User: What is the target, and where does the binder sit? The binder is a 66-residue miniprotein, and these are the sequences.

Target: MEILQVNKARTKEELETVFAIRNQIFAGEQGSPAAMESSDDNDAVHYIALMDNNPCGACRWRKTEDGYKLEQFAVLPEFRNKRVGQALLAAALADIPQNSELIYLNAQADAVGLYARFGFAIEGDLFEEDGIQQYRMVKV

Starting binder: QEFEDLDDREFIALIAFAFVFREILNGEIDEEEGRQRLRSAFRKLGADSFIENFEELFAEFMREAQ

Co-folded model of the target and the binder:
């Protein structure tokens, strides 16, 4: 049985691993420039998923004007369909400050089903950001 | 359909539990804050049914960790 865990990424090495996973998925696989390290990363809390101590996924959240934005979910192809995305979401939701602030994300159309299973609902119409069509989804 | 949802909820509840417990052991949060975060997480993840049971499990884990 494989052991899946999620940690908050804190050290330089952990963060470099997060950025490498993100870069492979968004820049390499999807052609998205939004995956590149930016100043928003300094204001974010990052998570790394490990399967049998092998890094396999990452995500982050940051405080925005609207509340807490979950973003940059990335799972390496070899580790897909093993609940890594669910585990990242579970850890992030457990770590976000307990208050009445909104929790939200922007989902590509093929990821809407995943977030809907965990109580996120579409808010508003399809939009485009950085060339990617998405729906805003809010935790209800 | 609901039975399958409960399986997913058990999984994510265990992940959330393990994450918070590790943060306590690392000294990043204290035990009381950990309990509050788990209650909130179980609500956010649709795992409310685990809230009462996790208190007993949490106390047991804290005793074993000494």
């Amino acid at each position: 049985m494989e052991i899946l865990q999620v940690n908050k990424a804190r050290t330089k090495e952990e963060l470099e691993t997060v950025f490498a996973i993100r870069n492979q998925i968004f820049a390499g696989e999807q052609g998205s420039p939004a995956a590149m390290e930016s100043s928003d990363d300094n204001d974010a809390v990052h998570y790394i998923a490990l399967m049998d101590n092998n890094p396999c996924g990452a995500c982050r959240w940051r405080k925005t004007e609207d509340g807490y934005k979950l973003e940059q979910f990335a799972v390496l192809p070899e580790f897909r369909n093993k609940r890594v995305g669910q585990a990242l979401l579970a850890a992030a939701l457990a770590d976000i400050p307990q208050n009445s602030e909104l929790i939200y994300l922007n989902a590509q159309a093929d990821a809407v089903g995943l977030y809907a299973r965990f109580g996120f609902a579409i808010e508003g119409d399809l939009f485009e950001e950085d060339g990617i069509q998405q729906y805003r989804m809010v935790k209800v | 359909q609901e039975f399958e949802d409960l399986d997913d909820r058990e999984f994510i509840a265990l992940i959330a539990f393990a994450f918070v417990f590790r943060e306590i052991l690392n000294g990043e949060i204290d035990e009381e804050e950990g309990r509050q975060r788990l209650r909130s997480a179980f609500r956010k993840l649709g795992a409310d049914s685990f809230i009462e049971n996790f208190e007993e499990l949490f106390a047991e884990f804290m005793r074993e960790a000494q």

Reply: The target is a predicted GNAT-family N-acyltransferase from Pedobacter antarcticus, possibly just one domain of it. Its site centers on a helix bearing Ala87, Ala90, Ala91 and Ala94, bordered by an N-terminal strand and by charged residues including Arg10, Arg83 and Asp95. Two binder helices lie against this surface. All structures and outcomes here are computed, with nothing measured in a lab.

User: What does swapping the binder's Phe11 to Ile do?

Reply: It is far inferior by the score, so the start remains the parent sequence. In the first helix, Phe11 rests against the target's Leu4, Arg83 and Ala87, while Ile reaches only Arg83. The shorter, branched side chain probably cannot span this patch.

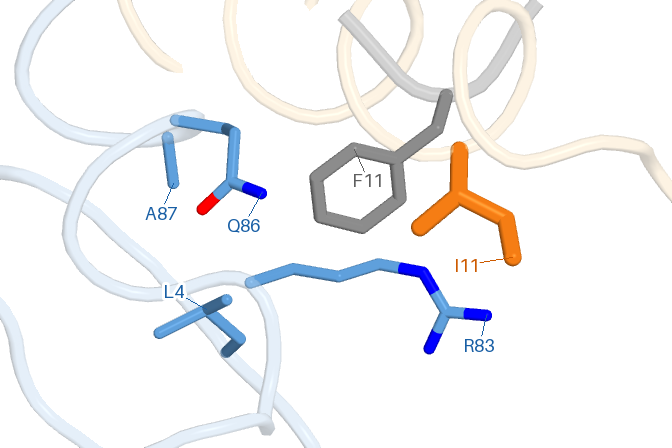
Phe11 to Ile near the target's Leu4, Arg83 and Ala87, with the old side chain gray, the new one orange and target residues blue. Here and below, any dashes link polar atoms that lie close in one sampled model; only those that persist from model to model count as bonds in the text.

User: And Glu28 to His?

Reply: That swap is superior by the score and enters the parent sequence. This loop position trades a salt bridge to the target's Arg10 for a hydrogen bond, still lying against it. The binder's Glu23 also loses its salt bridge to the target's Lys8, so the contacts leave the gain unexplained.

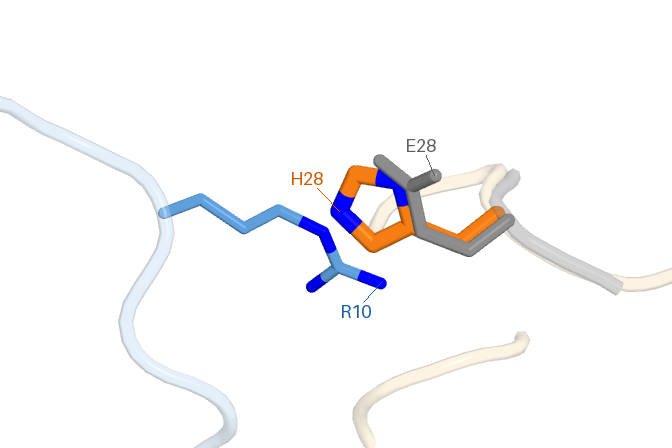
Glu28 to His beside the target's Arg10.

User: How about Phe11 to His with Ile15 to Val?

Reply: By the score, the pair is far inferior and is dropped. His11 misses the target's Leu4 and only grazes Arg83. One turn along, Ile15 covers the target's Ala87 and Ala90, but Val keeps just Ala87. Either loss of nonpolar contact could matter.

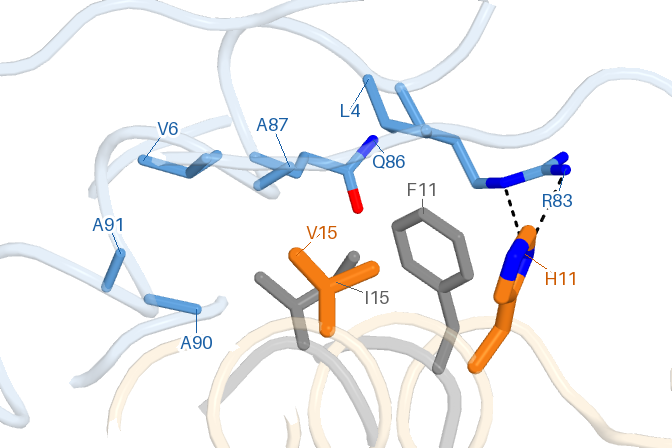
Phe11 to His and Ile15 to Val near the target's Leu4, Arg83, Ala87 and Ala90.

User: What about Arg37 to Gln and Leu45 to Tyr?

Reply: The result is inferior by the score, and the parent sequence stands. In the second helix, Gln37 gives up a salt bridge to the target's Asp95 for a hydrogen bond to Ala94's backbone. Tyr45 keeps leucine's contact with the target's Leu93, but replaces nonpolar contact at Ala90 with backbone hydrogen bonds to Ala90 and Ala94. These bonds apparently fail to compensate.

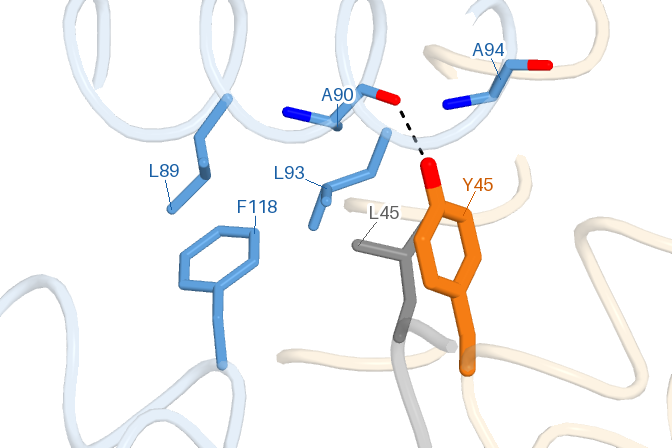
Leu45 to Tyr beside the target's Ala90, Leu93 and Ala94.

User: How do Arg9 to Tyr and Ala16 to Pro fare?

Reply: They are far inferior by the score, and neither stays. Tyr9 loses a faint contact with the target's Arg117. Pro16 settles against the target's Ala90, which alanine only brushes, but the binder's Ile12 and Leu45 both lose that residue. Proline lacks a backbone amide hydrogen and may distort the first helix.

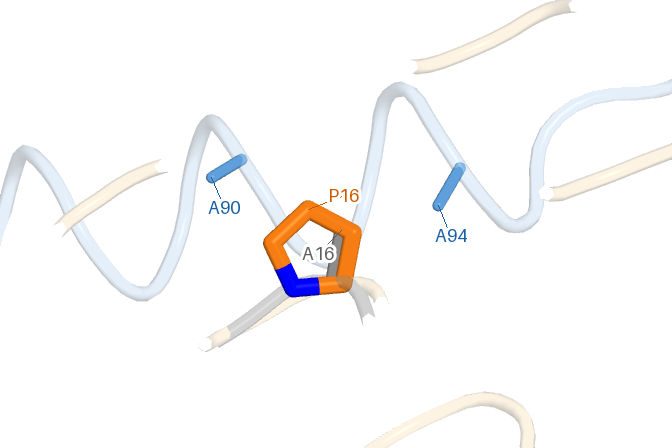
Ala16 to Pro near the target's Ala90 and Ala94.

User: What happens with Arg22 to Thr plus Glu23 to Tyr?

Reply: This variant is far inferior by the score and is discarded. In the parent sequence, Arg22 hydrogen-bonds to the target's Asn7 and Val6 backbone, while Glu23 forms a salt bridge with Arg10. Thr is much shorter and Tyr is uncharged, so both links may be at risk, but the variant has no reliable placement to inspect.

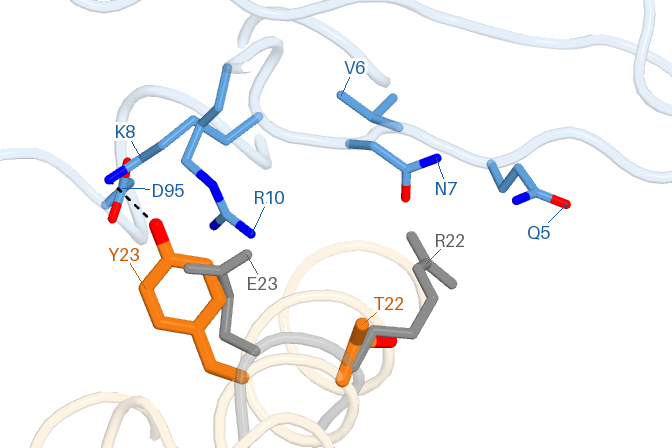
Arg22 to Thr and Glu23 to Tyr near the target's Val6, Asn7 and Arg10.

User: And Phe11 to Glu with Val20 to Ile?

Reply: Far inferior by the score, so both are left behind. Glu11 gains a salt bridge to the target's Arg83 but loses Leu4. Ile20 firms up a marginal contact with the target's Ala94. Charge pairing seems a poor substitute for the ring, though this round cannot separate the swaps.

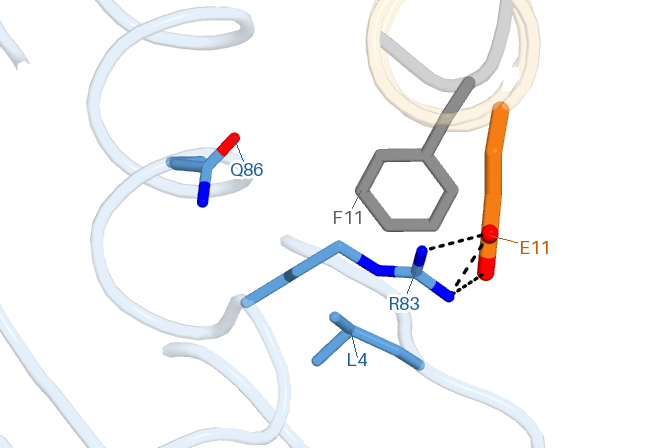
Phe11 to Glu near the target's Leu4 and Arg83.

User: What comes of Phe19 to Asp and Ser40 to Glu?

Reply: The combination is far inferior by the score and goes no further. Phe19, in the first helix, nestles among the target's Asn7, Lys8, Tyr47, Ala91 and Asp95, while Ser40 meets Gln98. The variant's position is uncertain, but Asp would remove a broad ring and put negative charge near Asp95.

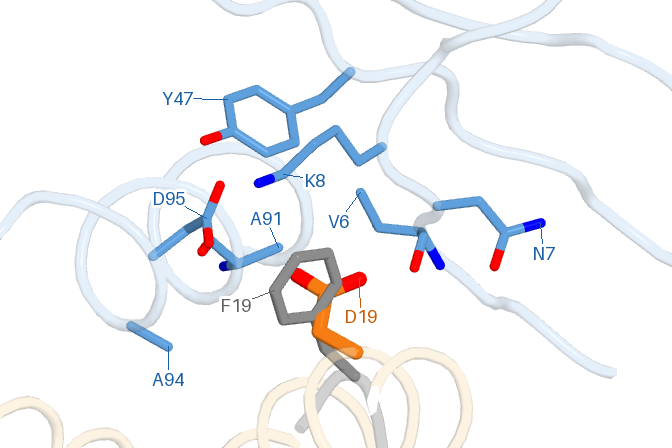
Phe19 to Asp, laid onto the earlier design's pose, near the target's Lys8, Tyr47 and Asp95.

User: What about Glu23 to Ser with Leu45 to Tyr?

Reply: By the score this is far inferior, and it is set aside. No dependable arrangement emerges. Ser cannot reproduce the salt bridge to the target's Arg10, and Tyr adds bulk where leucine meets Ala90 and Leu93. The earlier Tyr45 variant does dock, which casts suspicion on Ser23 without proving it responsible.

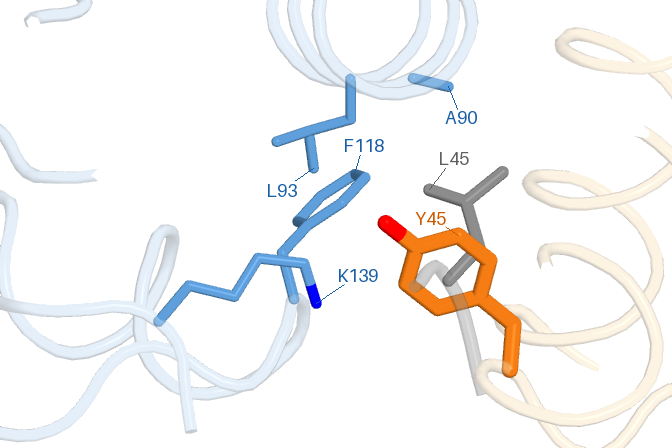
Leu45 to Tyr near the target's Ala90 and Leu93.

User: How does changing Arg9 to Gln and Phe11 to Gln turn out?

Reply: It is inferior by the score, leaving the parent sequence unchanged. Gln9 loses the light touch on the target's Arg117. Gln11 hydrogen-bonds to the target's Arg83 but, like the other replacements here, misses Leu4. The binder's Ile12 and Ile15 also leave the target's Ala90, suggesting that the helix shifts.

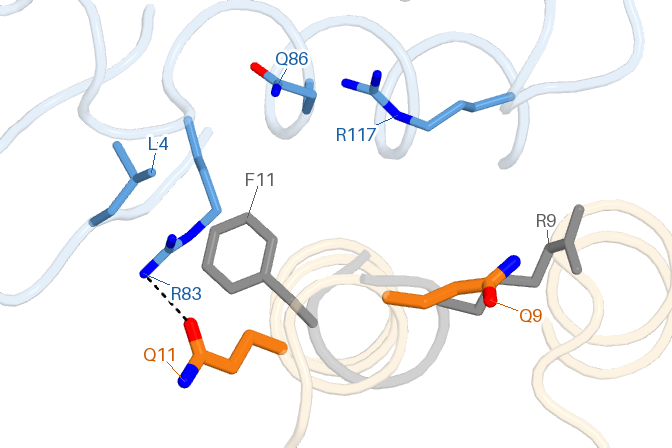
Arg9 to Gln and Phe11 to Gln near the target's Leu4, Arg83 and Arg117.

User: And Phe19 to Lys with Glu23 to Pro?

Reply: These swaps are far inferior by the score and are not kept. The prediction cannot place the binder with confidence. Lys removes the ring beside the target's Tyr47, while Pro removes the charge facing Arg10 and may strain the helix.

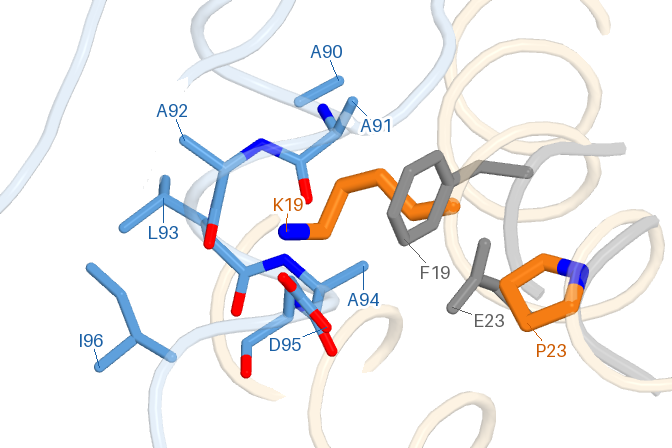
Phe19 to Lys and Glu23 to Pro, laid onto the earlier design's pose, near the target's Ala91, Ala94 and Asp95.

User: What about Phe19 to Gln and Glu23 to Gln?

Reply: Again the pair is far inferior by the score and is dropped, with its docking unresolved. Gln suits helices, so proline is not needed for such a loss. The missing ring, or the missing charge opposite the target's Arg10, is a likelier common cause.

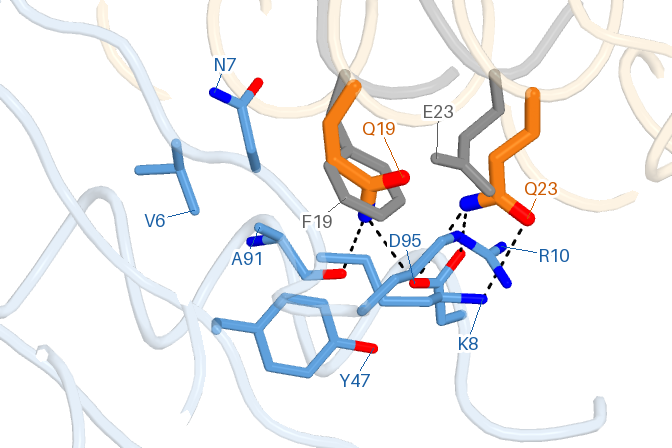
Phe19 to Gln and Glu23 to Gln near the target's Arg10, Tyr47 and Asp95.

User: How do Ile15 to Leu and Leu45 to Val compare?

Reply: The parent sequence stays, as they are far inferior by the score. Leu15 keeps the target's Ala87 but loses Ala90. Val45 also loses Ala90 and only skims the target's Leu93, Phe118 and Lys139. Both swaps remain hydrophobic, so shape and reach probably matter too.

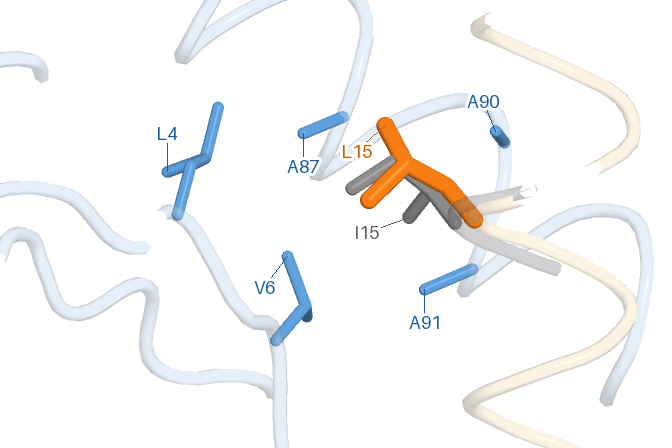
Ile15 to Leu near the target's Ala87 and Ala90.

User: What does Arg22 to Gln with Leu45 to His do?

Reply: It is inferior by the score and is not carried forward. Gln22 loses both hydrogen bonds to the target's strand, merely brushing Asn7. His45 retains the target's Leu93 and hydrogen-bonds to Lys139, but leaves Ala90. Meanwhile the binder's Lys44 loses its backbone bond to that same Lys139, perhaps canceling the benefit.

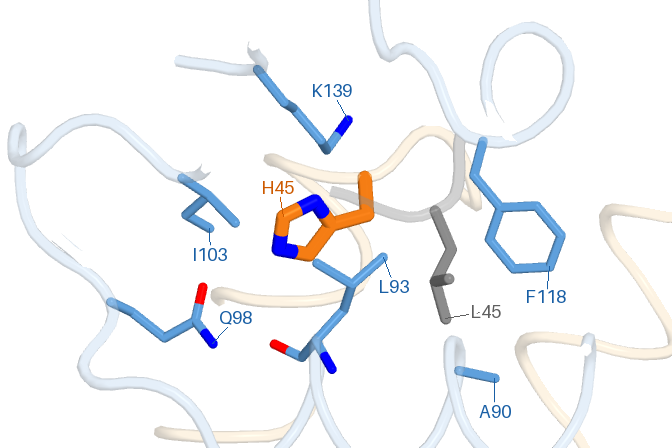
Leu45 to His near the target's Ala90, Leu93 and Lys139.

User: And Phe19 to Arg with Glu23 to Gln?

Reply: By the score, that variant is far inferior, so it is discarded. Arg could in principle pair with the target's Asp95, but would also approach Lys8, and Gln gives up the salt bridge to Arg10. With no trustworthy pose, these explanations remain conjecture.

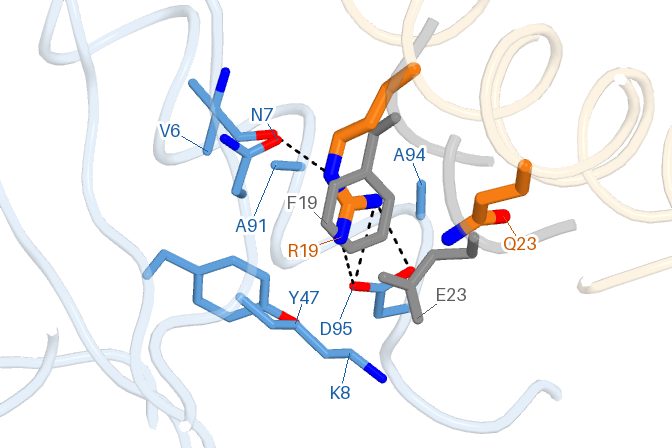
Phe19 to Arg and Glu23 to Gln near the target's Lys8, Tyr47 and Asp95.

User: What about Ile15 to Phe and Arg37 to Asn?

Reply: Together they are far inferior by the score, and neither is adopted. Phe15 reaches the target's Leu4 and keeps Ala87, but loses Ala90, as Val and Leu do. Asn37 forfeits the salt bridge to the target's Asp95 and hardly reaches Ala94. Either change could contribute.

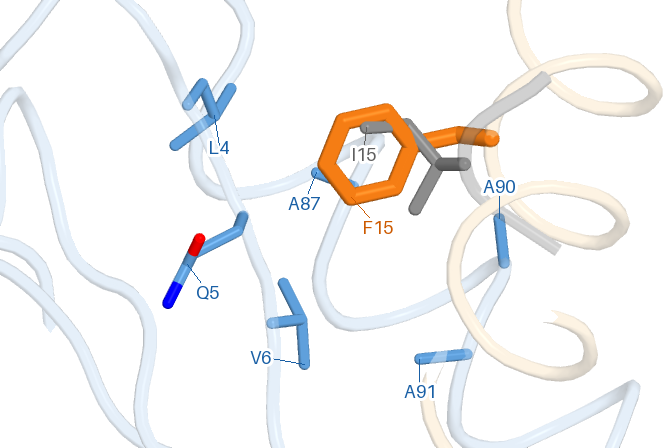
Ile15 to Phe near the target's Leu4, Ala87 and Ala90.

User: How do Ile12 to Asn and Lys44 to Arg fare?

Reply: They are superior by the score, and both join the parent sequence. Asn12 preserves contact with the target's Ala90 and Phe118 while hydrogen-bonding to Gln86. Arg44 keeps lysine's contacts with the target's Ile103 and Lys139, adding hydrogen bonds to Gln98 and the backbones of Leu93, Ile96 and Pro97. Arginine's multiple donors plausibly suit the carbonyls at this helix end, although neither swap is tested alone.

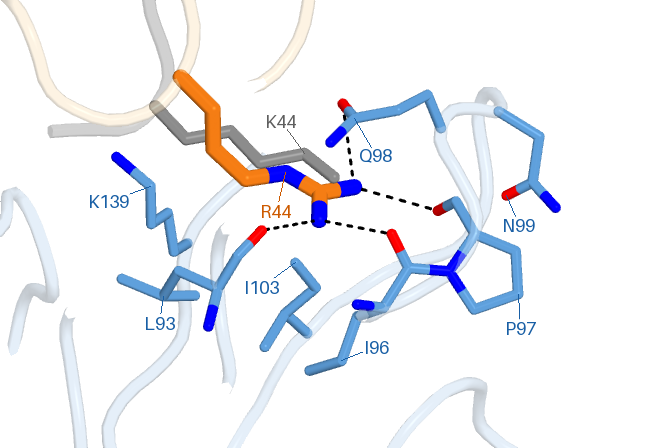
Lys44 to Arg among the target's Leu93, Ile96, Pro97 and Gln98.

User: And Phe21 to Leu with Ile24 to Val?

Reply: This pair is superior by the score and is retained. Neither first-helix position makes lasting contact with the target before or after, so the interface offers no explanation. An effect on the binder's own packing is possible.

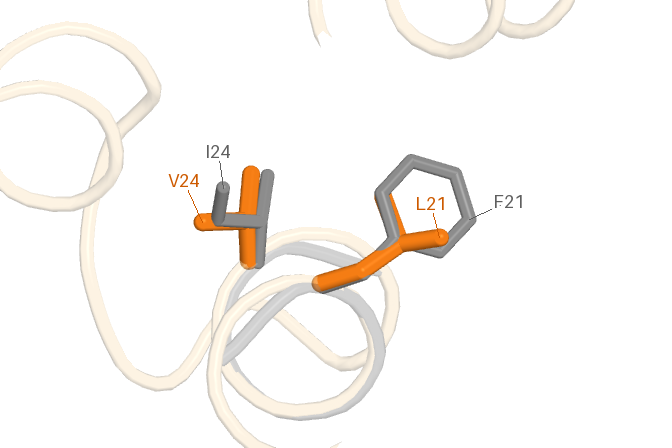
Phe21 to Leu and Ile24 to Val, with no target residue close enough to draw.

User: Which design is best overall?

Reply: The one combining Ile12 to Asn, Phe21 to Leu, Ile24 to Val, Glu28 to His and Lys44 to Arg. It is far superior to the start by the score, with a confidently predicted interface.

Final binder: QEFEDLDDREFNALIAFAFVLREVLNGHIDEEEGRQRLRSAFRRLGADSFIENFEELFAEFMREAQ

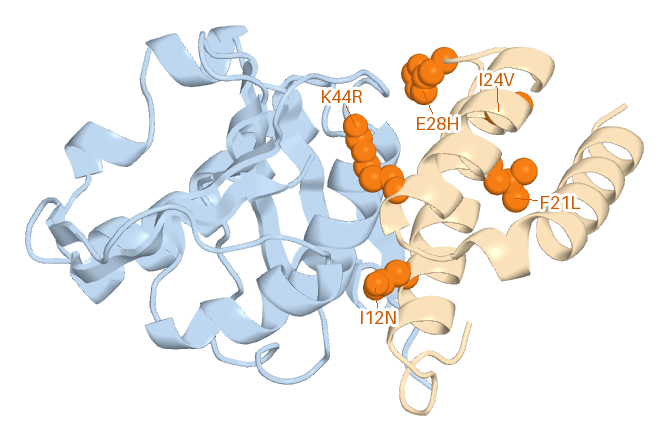
The whole final complex, with the target pale blue, the binder pale orange and side chains that differ from the start as orange spheres.

User: What does this target want from a binder?

Reply: The predictions favor well-fitted hydrophobic side chains over its alanine-rich helix and neighboring strand. That means the binder's Phe11 against the target's Leu4 and Arg83, Ile15 over Ala87 and Ala90, Phe19 beside Tyr47 and Ala91, and Leu45 against Ala90 and Leu93.

Around them, the predictions favor polar partners: the binder's Asp8 for the target's Arg83 and Arg117, Asn12 for Gln86, Arg22 for Val6 and Asn7, Glu23 and His28 for Arg10, Arg37 for Asp95, and Arg44 for the backbone from Leu93 to Pro97.

They disfavor trading the central hydrophobic residues for polar ones, uncovering the target's Ala90, removing the binder's Glu23 charge, or putting proline in its first helix. Only positions 11 and 28 are tested singly, so the other preferences are less certain.